Client: The surface my binder covers has a helical stretch, a few strands and their neighbouring loops, with many aromatic side chains. It belongs to a plasmid stabilization system protein from the Chryseobacterium group.

Target: MGCKAIISPVAKFNVREAVAYYKKVASLKVAQNFVKDYELTLQTILRSPFFQIYYKDFRGLPFKKYPYVIFYQIDEEQKLIYVKGVFHGRQNTSKRPV

Starting minibinder: MSEAERIEMSVLSMLSFLEEPLREAGNKHPYIRRAARARERLRRTFLRRSRRILEEAGGKETDETIDRLREELDKAQVAFWAIIGIIRKAQ

Computed backbone of the complex, before any changes:
């Protein structure tokens, strides 16, 4: 059952800052791949949103390649996904995508 | 927006995200009270240290100063995930 996404201002800021970070410390290509991983992860949530609960109705799904997590809430009644934040999940820069 | 301001906003976004799950859980659970204290400690520590770093640089955002601020952001990220871990234990 498909859902629609509402991206919070905080989550929009988080994604923009991550893109800026990868552009600065790596390359445009690495930043573009981050965006692709974000979009794929969000698509996965929208198709099947009942992933790991962190607390009550707050859920998270880690990206496939980048060390980031999308945090979101589900409004089951309206079939909406509220993306609440996109945060770095690790401090180990030696494992960043290249 | 300056690079120092962007770093501060990144930390503030983590603190803002934590506000709702902590409020929804209420403050009677020991782990929620611990997480709320840790969030406030993170806020105070980051703001105190980032202000000191900027003061020592005379308000100038040199490469060295930005690197020091980014180290504080890295510490904030570690603390953020520790707080998430505490919140999860309240389930």
């Amino acid at each position: 059952m498909g859902c629609k996404a509402i991206i919070s201002p905080v989550a929009k800021f988080n994604v923009r800052e991550a893109v800026a970070y990868y552009k600065k410390v790596a390359s445009l290509k690495v930043a573009q791949n981050f965006v692709k991983d974000y979009e794929l992860t969000l698509q996965t949530i929208l198709r099947s949103p009942f992933f790991q609960i962190y607390y009550k109705d707050f859920r998270g799904l880690p990206f496939k390649k980048y060390p980031y997590v999308i945090f979101y809430q589900i409004d089951e009644e309206q079939k909406l996904i509220y993306v609440k934040g996109v945060f770095h999940g690790r401090q180990n820069t030696s494992k960043r995508p290249v | 927006m300056s690079e120092a301001e962007r770093i501060e906003m990144s930390v503030l976004s983590m603190l803002s995200f934590l506000e709702e799950p902590l409020r929804e859980a209420g403050n009677k659970h020991p782990y929620i009270r611990r997480a709320a204290r840790a969030r406030e400690r993170l806020r105070r520590t980051f703001l105190r240290r980032s202000r000191r770093i900027l003061e020592e640089a005379g308000g100038k955002e040199t490469d060295e100063t930005i690197d020091r601020l980014r180290e504080e952001l890295d510490k904030a990220q570690v603390a953020f995930w520790a707080i998430i871990g505490i919140i999860r234990k309240a389930q």

How do they meet?

Consultant: The binder's first helix runs past the target's Phe13, Glu17, Phe87 and Phe58, while its third reaches Tyr54, Tyr55 and His88. All structures and binding outcomes here come from computation, not measurement.

Client: Each variant mutates the best binder so far, the incumbent. How do Phe17 to Val and Glu20 to Trp, in the first helix, alter the interaction?

Consultant: They leave it about the same in the prediction, so the incumbent stays. Valine keeps phenylalanine's contacts with the target's Phe58, Phe71, Lys84 and Phe87. Tryptophan gives up a salt bridge to target Lys84 but hydrogen-bonds to Asp57 and Gln73, so gains and losses may cancel.

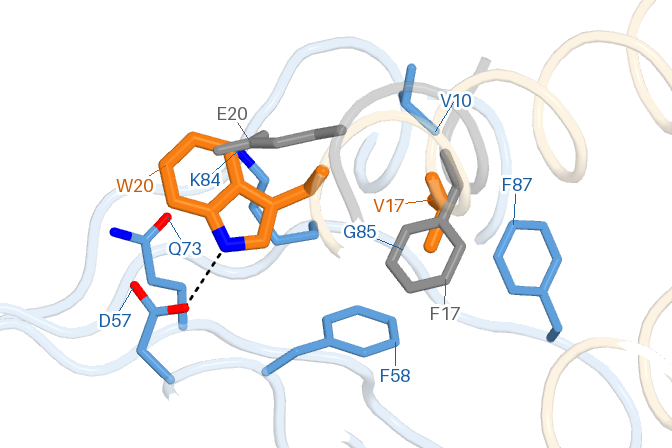
Phe17 to Val and Glu20 to Trp near target Phe58, Lys84 and Phe87, with old side chains gray, new ones orange and target residues blue. Here and below, any dashes link polar atoms that lie close in one sampled model; only those that persist from model to model count as bonds in the text.

Client: True or false: Glu24 to Ile with Gln91 to Leu strengthens binding.

Consultant: False; predicted binding gets weaker. Isoleucine removes a like-charge clash with target Asp57 and rests against Lys56. At the binder's tip, however, leucine cannot make glutamine's hydrogen bond to the target's Tyr54 backbone, which may outweigh that relief.

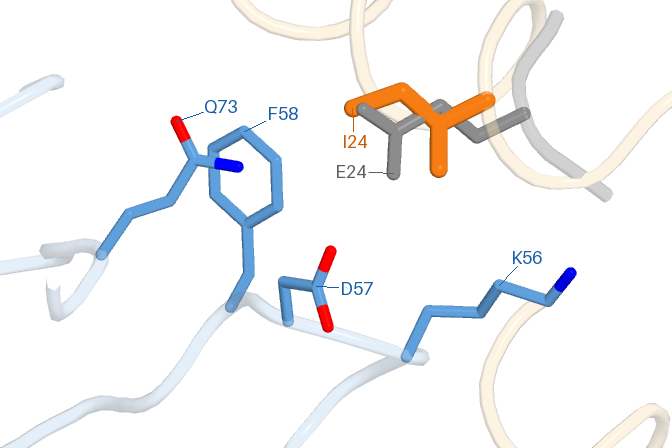
Glu24 to Ile beside target Lys56 and Asp57.

Client: Could Arg6 to Tyr weaken the interaction?

Consultant: Yes, it likely weakens it greatly. Arginine, early in the first helix, forms a salt bridge with target Glu17. Tyrosine touches Glu17 and Phe13, but its rigid, uncharged ring seems a poor replacement.

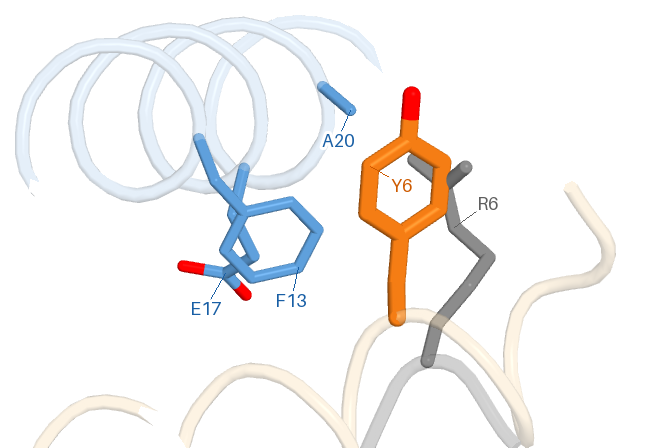
Arg6 to Tyr beside target Phe13 and Glu17.

Client: What is the effect of Glu20 to Ala, Phe80 to Lys and Ala90 to Ile?

Consultant: The predicted interaction is greatly diminished, and the binder has no reliable placement. Alanine cannot keep the salt bridge to target Lys84, and lysine puts a charge where a ring met target Phe87. Position 90 only grazed target Tyr55. The blame cannot be apportioned.

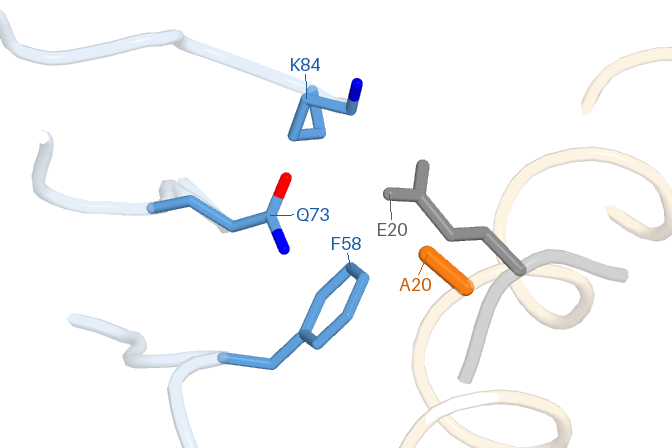
Glu20 to Ala near target Phe58 and Lys84, overlaid on the earlier design's pose.

Client: True or false: Ser13 to Thr, Phe80 to Trp and Arg88 to Lys improve binding.

Consultant: False; computed binding gets much weaker, again with an uncertain pose. In the incumbent, Ser13 hydrogen-bonds to target Asn14, while Phe80 and Arg88 meet target Phe87 and Tyr54. Extra bulk at 13 or 80 might crowd the fit, but that is conjecture.

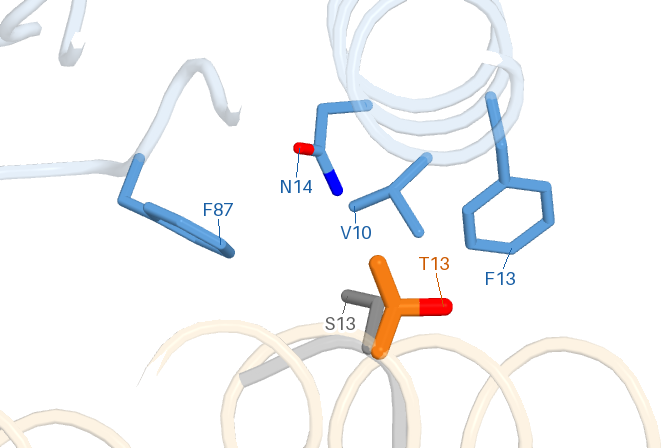
Ser13 to Thr near target Phe13 and Asn14, overlaid on the earlier design's pose.

Client: Might Met9 to Leu weaken the interaction?

Consultant: Unlikely; it should stay similar, and the incumbent remains. Both hydrophobic side chains lie against target Phe13. A salt bridge also appears between binder Glu3 and target Lys24, without evident benefit.

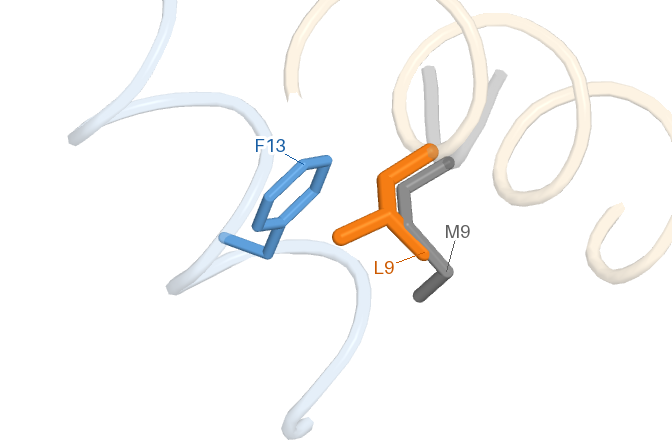
Met9 to Leu against target Phe13.

Client: How do Ser10 to Met and Ile84 to Val change things?

Consultant: The modelled interaction is diminished. Serine only brushes target Phe13 and Glu17, and methionine merely brushes Phe13. Valine, in the third helix, still meets target Tyr54, perhaps less snugly with one carbon fewer.

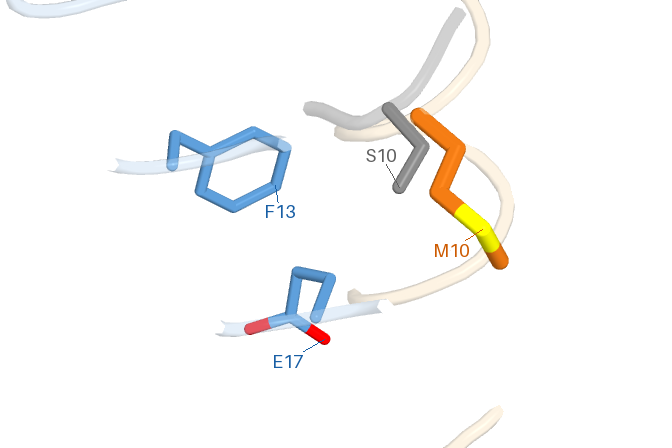
Ser10 to Met near target Phe13 and Glu17.

Client: True or false: Glu24 to Ala, Gln77 to Arg and Arg88 to Met strengthen binding.

Consultant: True, predicted binding improves, and this becomes the incumbent. Alanine removes the repulsion with target Asp57, and its backbone hydrogen-bonds to Lys56. Arginine settles against target His88, which glutamine hardly reached, while binder Trp81 trades its packing with His88 for Arg90. Methionine keeps the contact with target Tyr54 without a charge. Any of these could contribute.

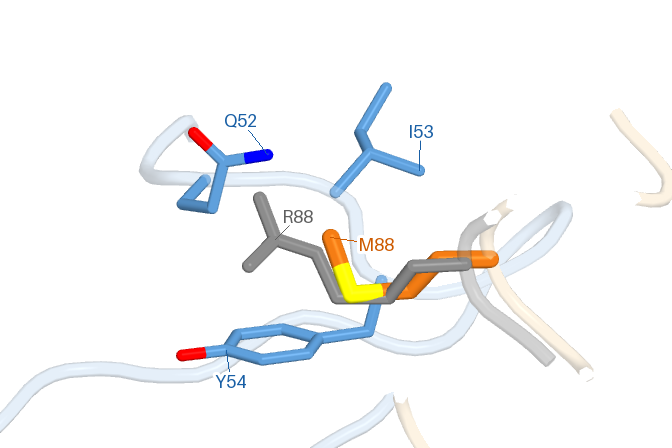
Arg88 to Met beside target Tyr54.

Client: Could Met9 to Ala with Phe17 to Leu weaken the interaction?

Consultant: Yes, it likely does. Alanine is too short to hold target Phe13, and leucine loses target Phe58 while keeping Phe71, Lys84 and Phe87. Binder Ala24 also loses its hydrogen bond.

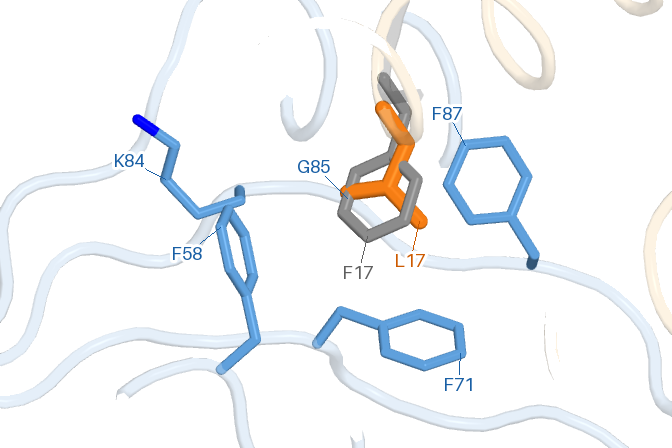
Phe17 to Leu among target Phe58, Phe71 and Phe87.

Client: What do Glu3 to Phe and Met14 to Leu do?

Consultant: The computed interaction is greatly diminished. Glu3 forms a salt bridge with target Lys24 in this incumbent, whereas phenylalanine finds no stable partner. Leucine still meets target Phe87, though its branching may fit less well than flexible methionine.

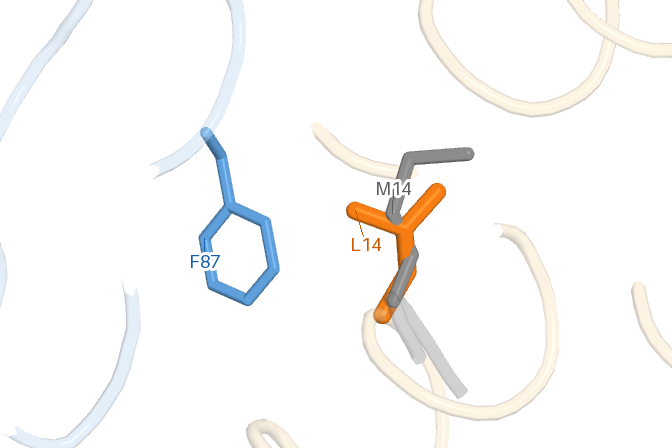
Met14 to Leu against target Phe87.

Client: True or false: Phe17 to Trp strengthens binding.

Consultant: False; predicted binding gets much weaker. Tryptophan retains target Phe71, Lys84 and Phe87 but loses Phe58. As the only mutation, it suggests that the larger ring cannot sit properly in this aromatic cluster.

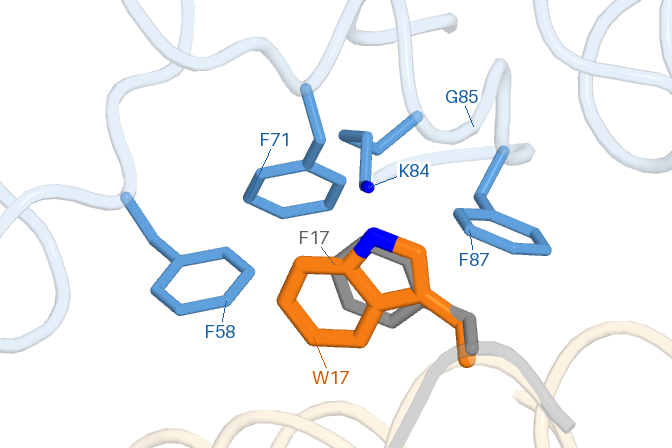
Phe17 to Trp among target Phe58, Phe71 and Phe87.

Client: Could Ser10 to Pro weaken the interaction?

Consultant: Yes, it likely weakens it a great deal. Proline makes fuller contact with target Phe13 than serine does, so contacts do not explain this. It lacks a backbone amide hydrogen and may distort the first helix.

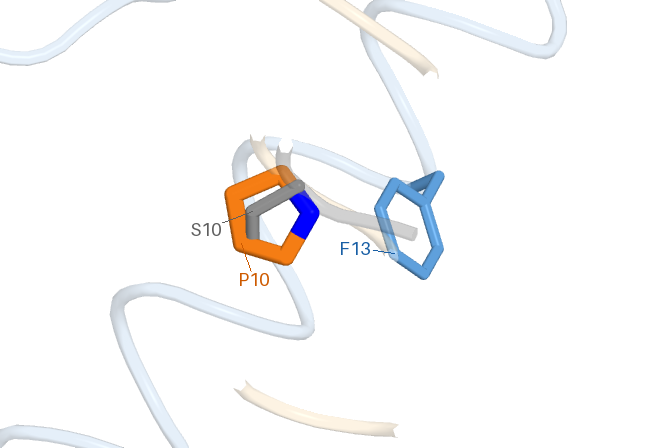
Ser10 to Pro beside target Phe13.

Client: How do Phe17 to Tyr, Ala25 to Val and Arg70 to Leu affect the interaction?

Consultant: It is predicted to be greatly diminished. Tyrosine loses target Phe58, as leucine and tryptophan did, and brings a hydroxyl to a largely nonpolar patch. Valine keeps alanine's contact with target Tyr55, while Leu70 loses arginine's faint touch on target Tyr21. Position 17 is a suspect, but is not isolated.

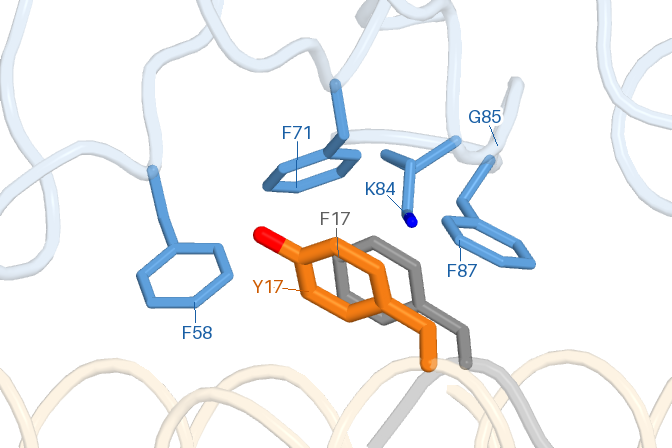
Phe17 to Tyr among target Phe58, Phe71 and Phe87.

Client: True or false: Gln91 to Leu alone improves binding.

Consultant: False; modelled binding gets weaker. Glutamine hydrogen-bonds to the target's Tyr54 backbone and lies against Tyr55, while leucine holds neither here. The polar amide appears to anchor the binder's end.

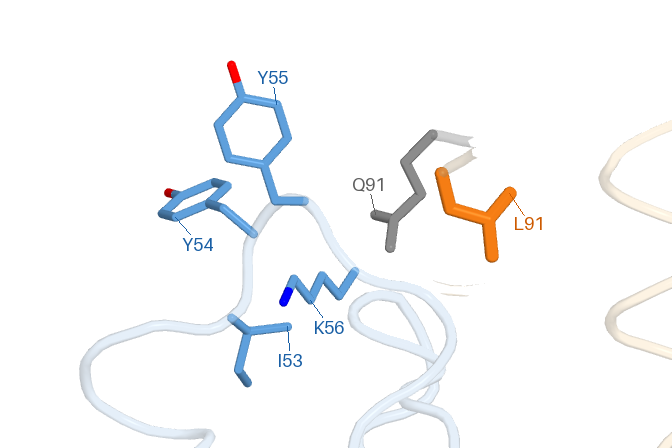
Gln91 to Leu near target Tyr54 and Tyr55.

Client: Might Met88 to Phe with Gln91 to Trp weaken the interaction?

Consultant: Yes, that is likely. Phenylalanine reaches target Tyr55 as well as Tyr54, but binder Ile84 loses Tyr54. Tryptophan keeps Tyr55 without glutamine's hydrogen bond. The added rings apparently fail to repay those losses.

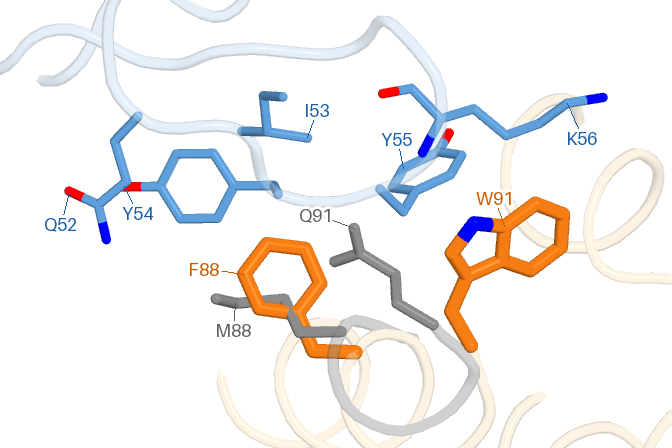
Met88 to Phe and Gln91 to Trp beside target Tyr54 and Tyr55.

Client: What happens with Pro21 to Phe, Ala25 to Arg and Phe80 to Gly?

Consultant: The predicted interaction is greatly diminished. Phe21 keeps target Phe58, and Arg25 exchanges target Tyr55 for a salt bridge with Asp57. Glycine abandons target Phe87 and may loosen the third helix, where binder Ile84 and Met88 both lose target Tyr54.

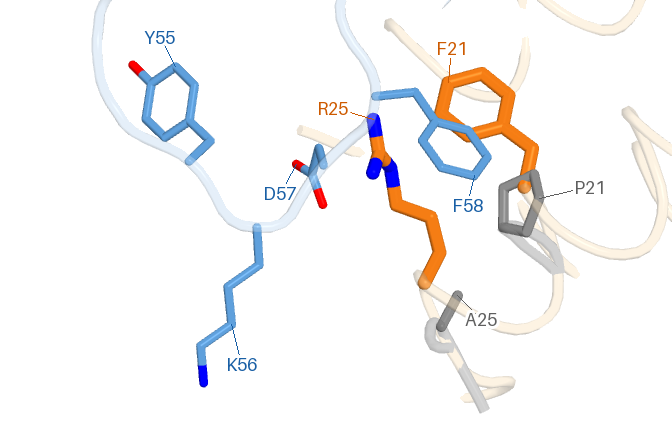
Pro21 to Phe and Ala25 to Arg near target Tyr55, Asp57 and Phe58.

Client: True or false: Arg6 to Met with Asp74 to Ile strengthens binding.

Consultant: True, computed binding improves, giving a new incumbent. Methionine gives up the salt bridge but lies against target Phe13 and Glu17. Tyrosine did that too, so flexibility may matter. Ile74 meets the target's own Gln91, where aspartate had no stable partner, and either mutation could be responsible.

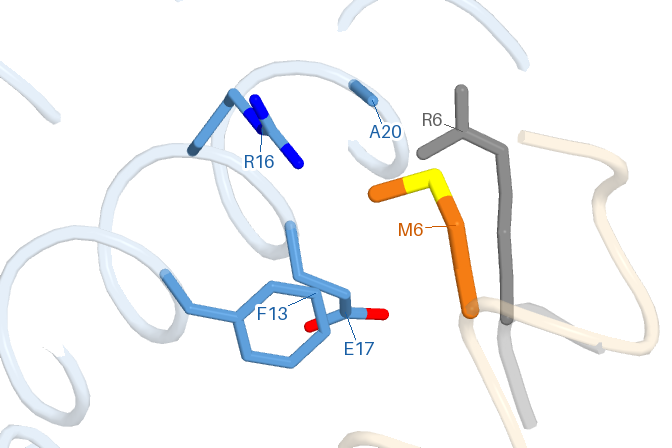
Arg6 to Met beside target Phe13 and Glu17.

Client: Could Pro21 to Ile weaken the interaction?

Consultant: Unlikely; it should strengthen it, and it is carried forward. Proline touches target Phe58, whereas isoleucine spans Phe58 and Tyr55. Binder Ile32, in the second helix, now reaches Tyr55 too. Better hydrophobic filling, and perhaps a more regular helix, could explain the gain.

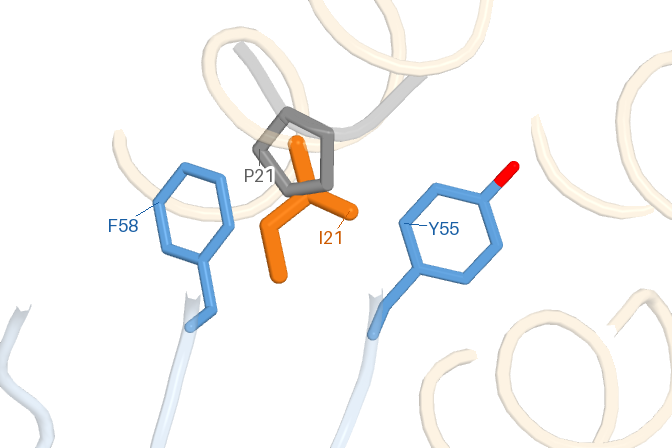
Pro21 to Ile against target Tyr55 and Phe58.

Client: Which design is best overall?

Consultant: That one, which ranks far above the start in predicted binding and has a confidently modelled interface. It carries Arg6 to Met, Pro21 to Ile, Glu24 to Ala, Asp74 to Ile, Gln77 to Arg and Arg88 to Met.

Final design: MSEAEMIEMSVLSMLSFLEEILRAAGNKHPYIRRAARARERLRRTFLRRSRRILEEAGGKETDETIDRLREELIKARVAFWAIIGIIMKAQ

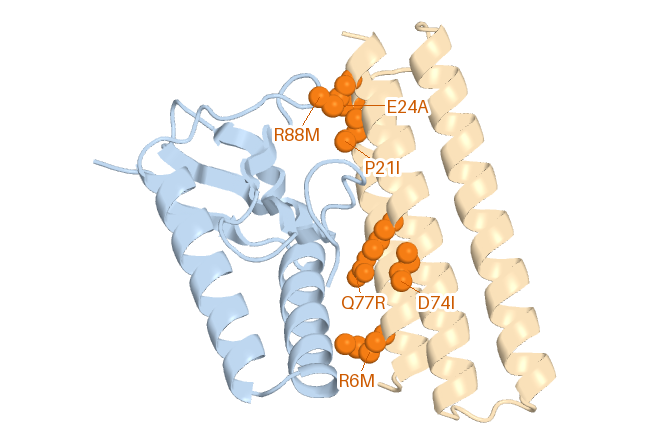
The final complex, with the target pale blue, the binder pale orange and side chains differing from the start as orange spheres.

Client: So what does this target want from a binder?

Consultant: The predictions favor well-fitted hydrophobic side chains against its aromatic residues. Binder Phe17, Met14, Phe80 and Trp81 cover the region around target Phe71 and Phe87. Binder Ile21 bridges target Phe58 and Tyr55, Ile84 and Met88 meet Tyr54, and Met6 and Met9 meet Phe13, with leucine tolerated at 9.

Polar anchors in the favored design pair binder Glu3 with target Lys24, Ser13 with Asn14, Glu20 with Lys84, and Gln91 with the loop backbone at Tyr54. Binder position 24, near target Asp57, seems best small and uncharged.

The predictions disfavor tyrosine at binder position 6, proline at 10, replacements at 17 that lose target Phe58, and hydrophobic substitutes for the binder's Gln91. Replacing Phe80 also looks risky, though it only ever changes alongside other mutations.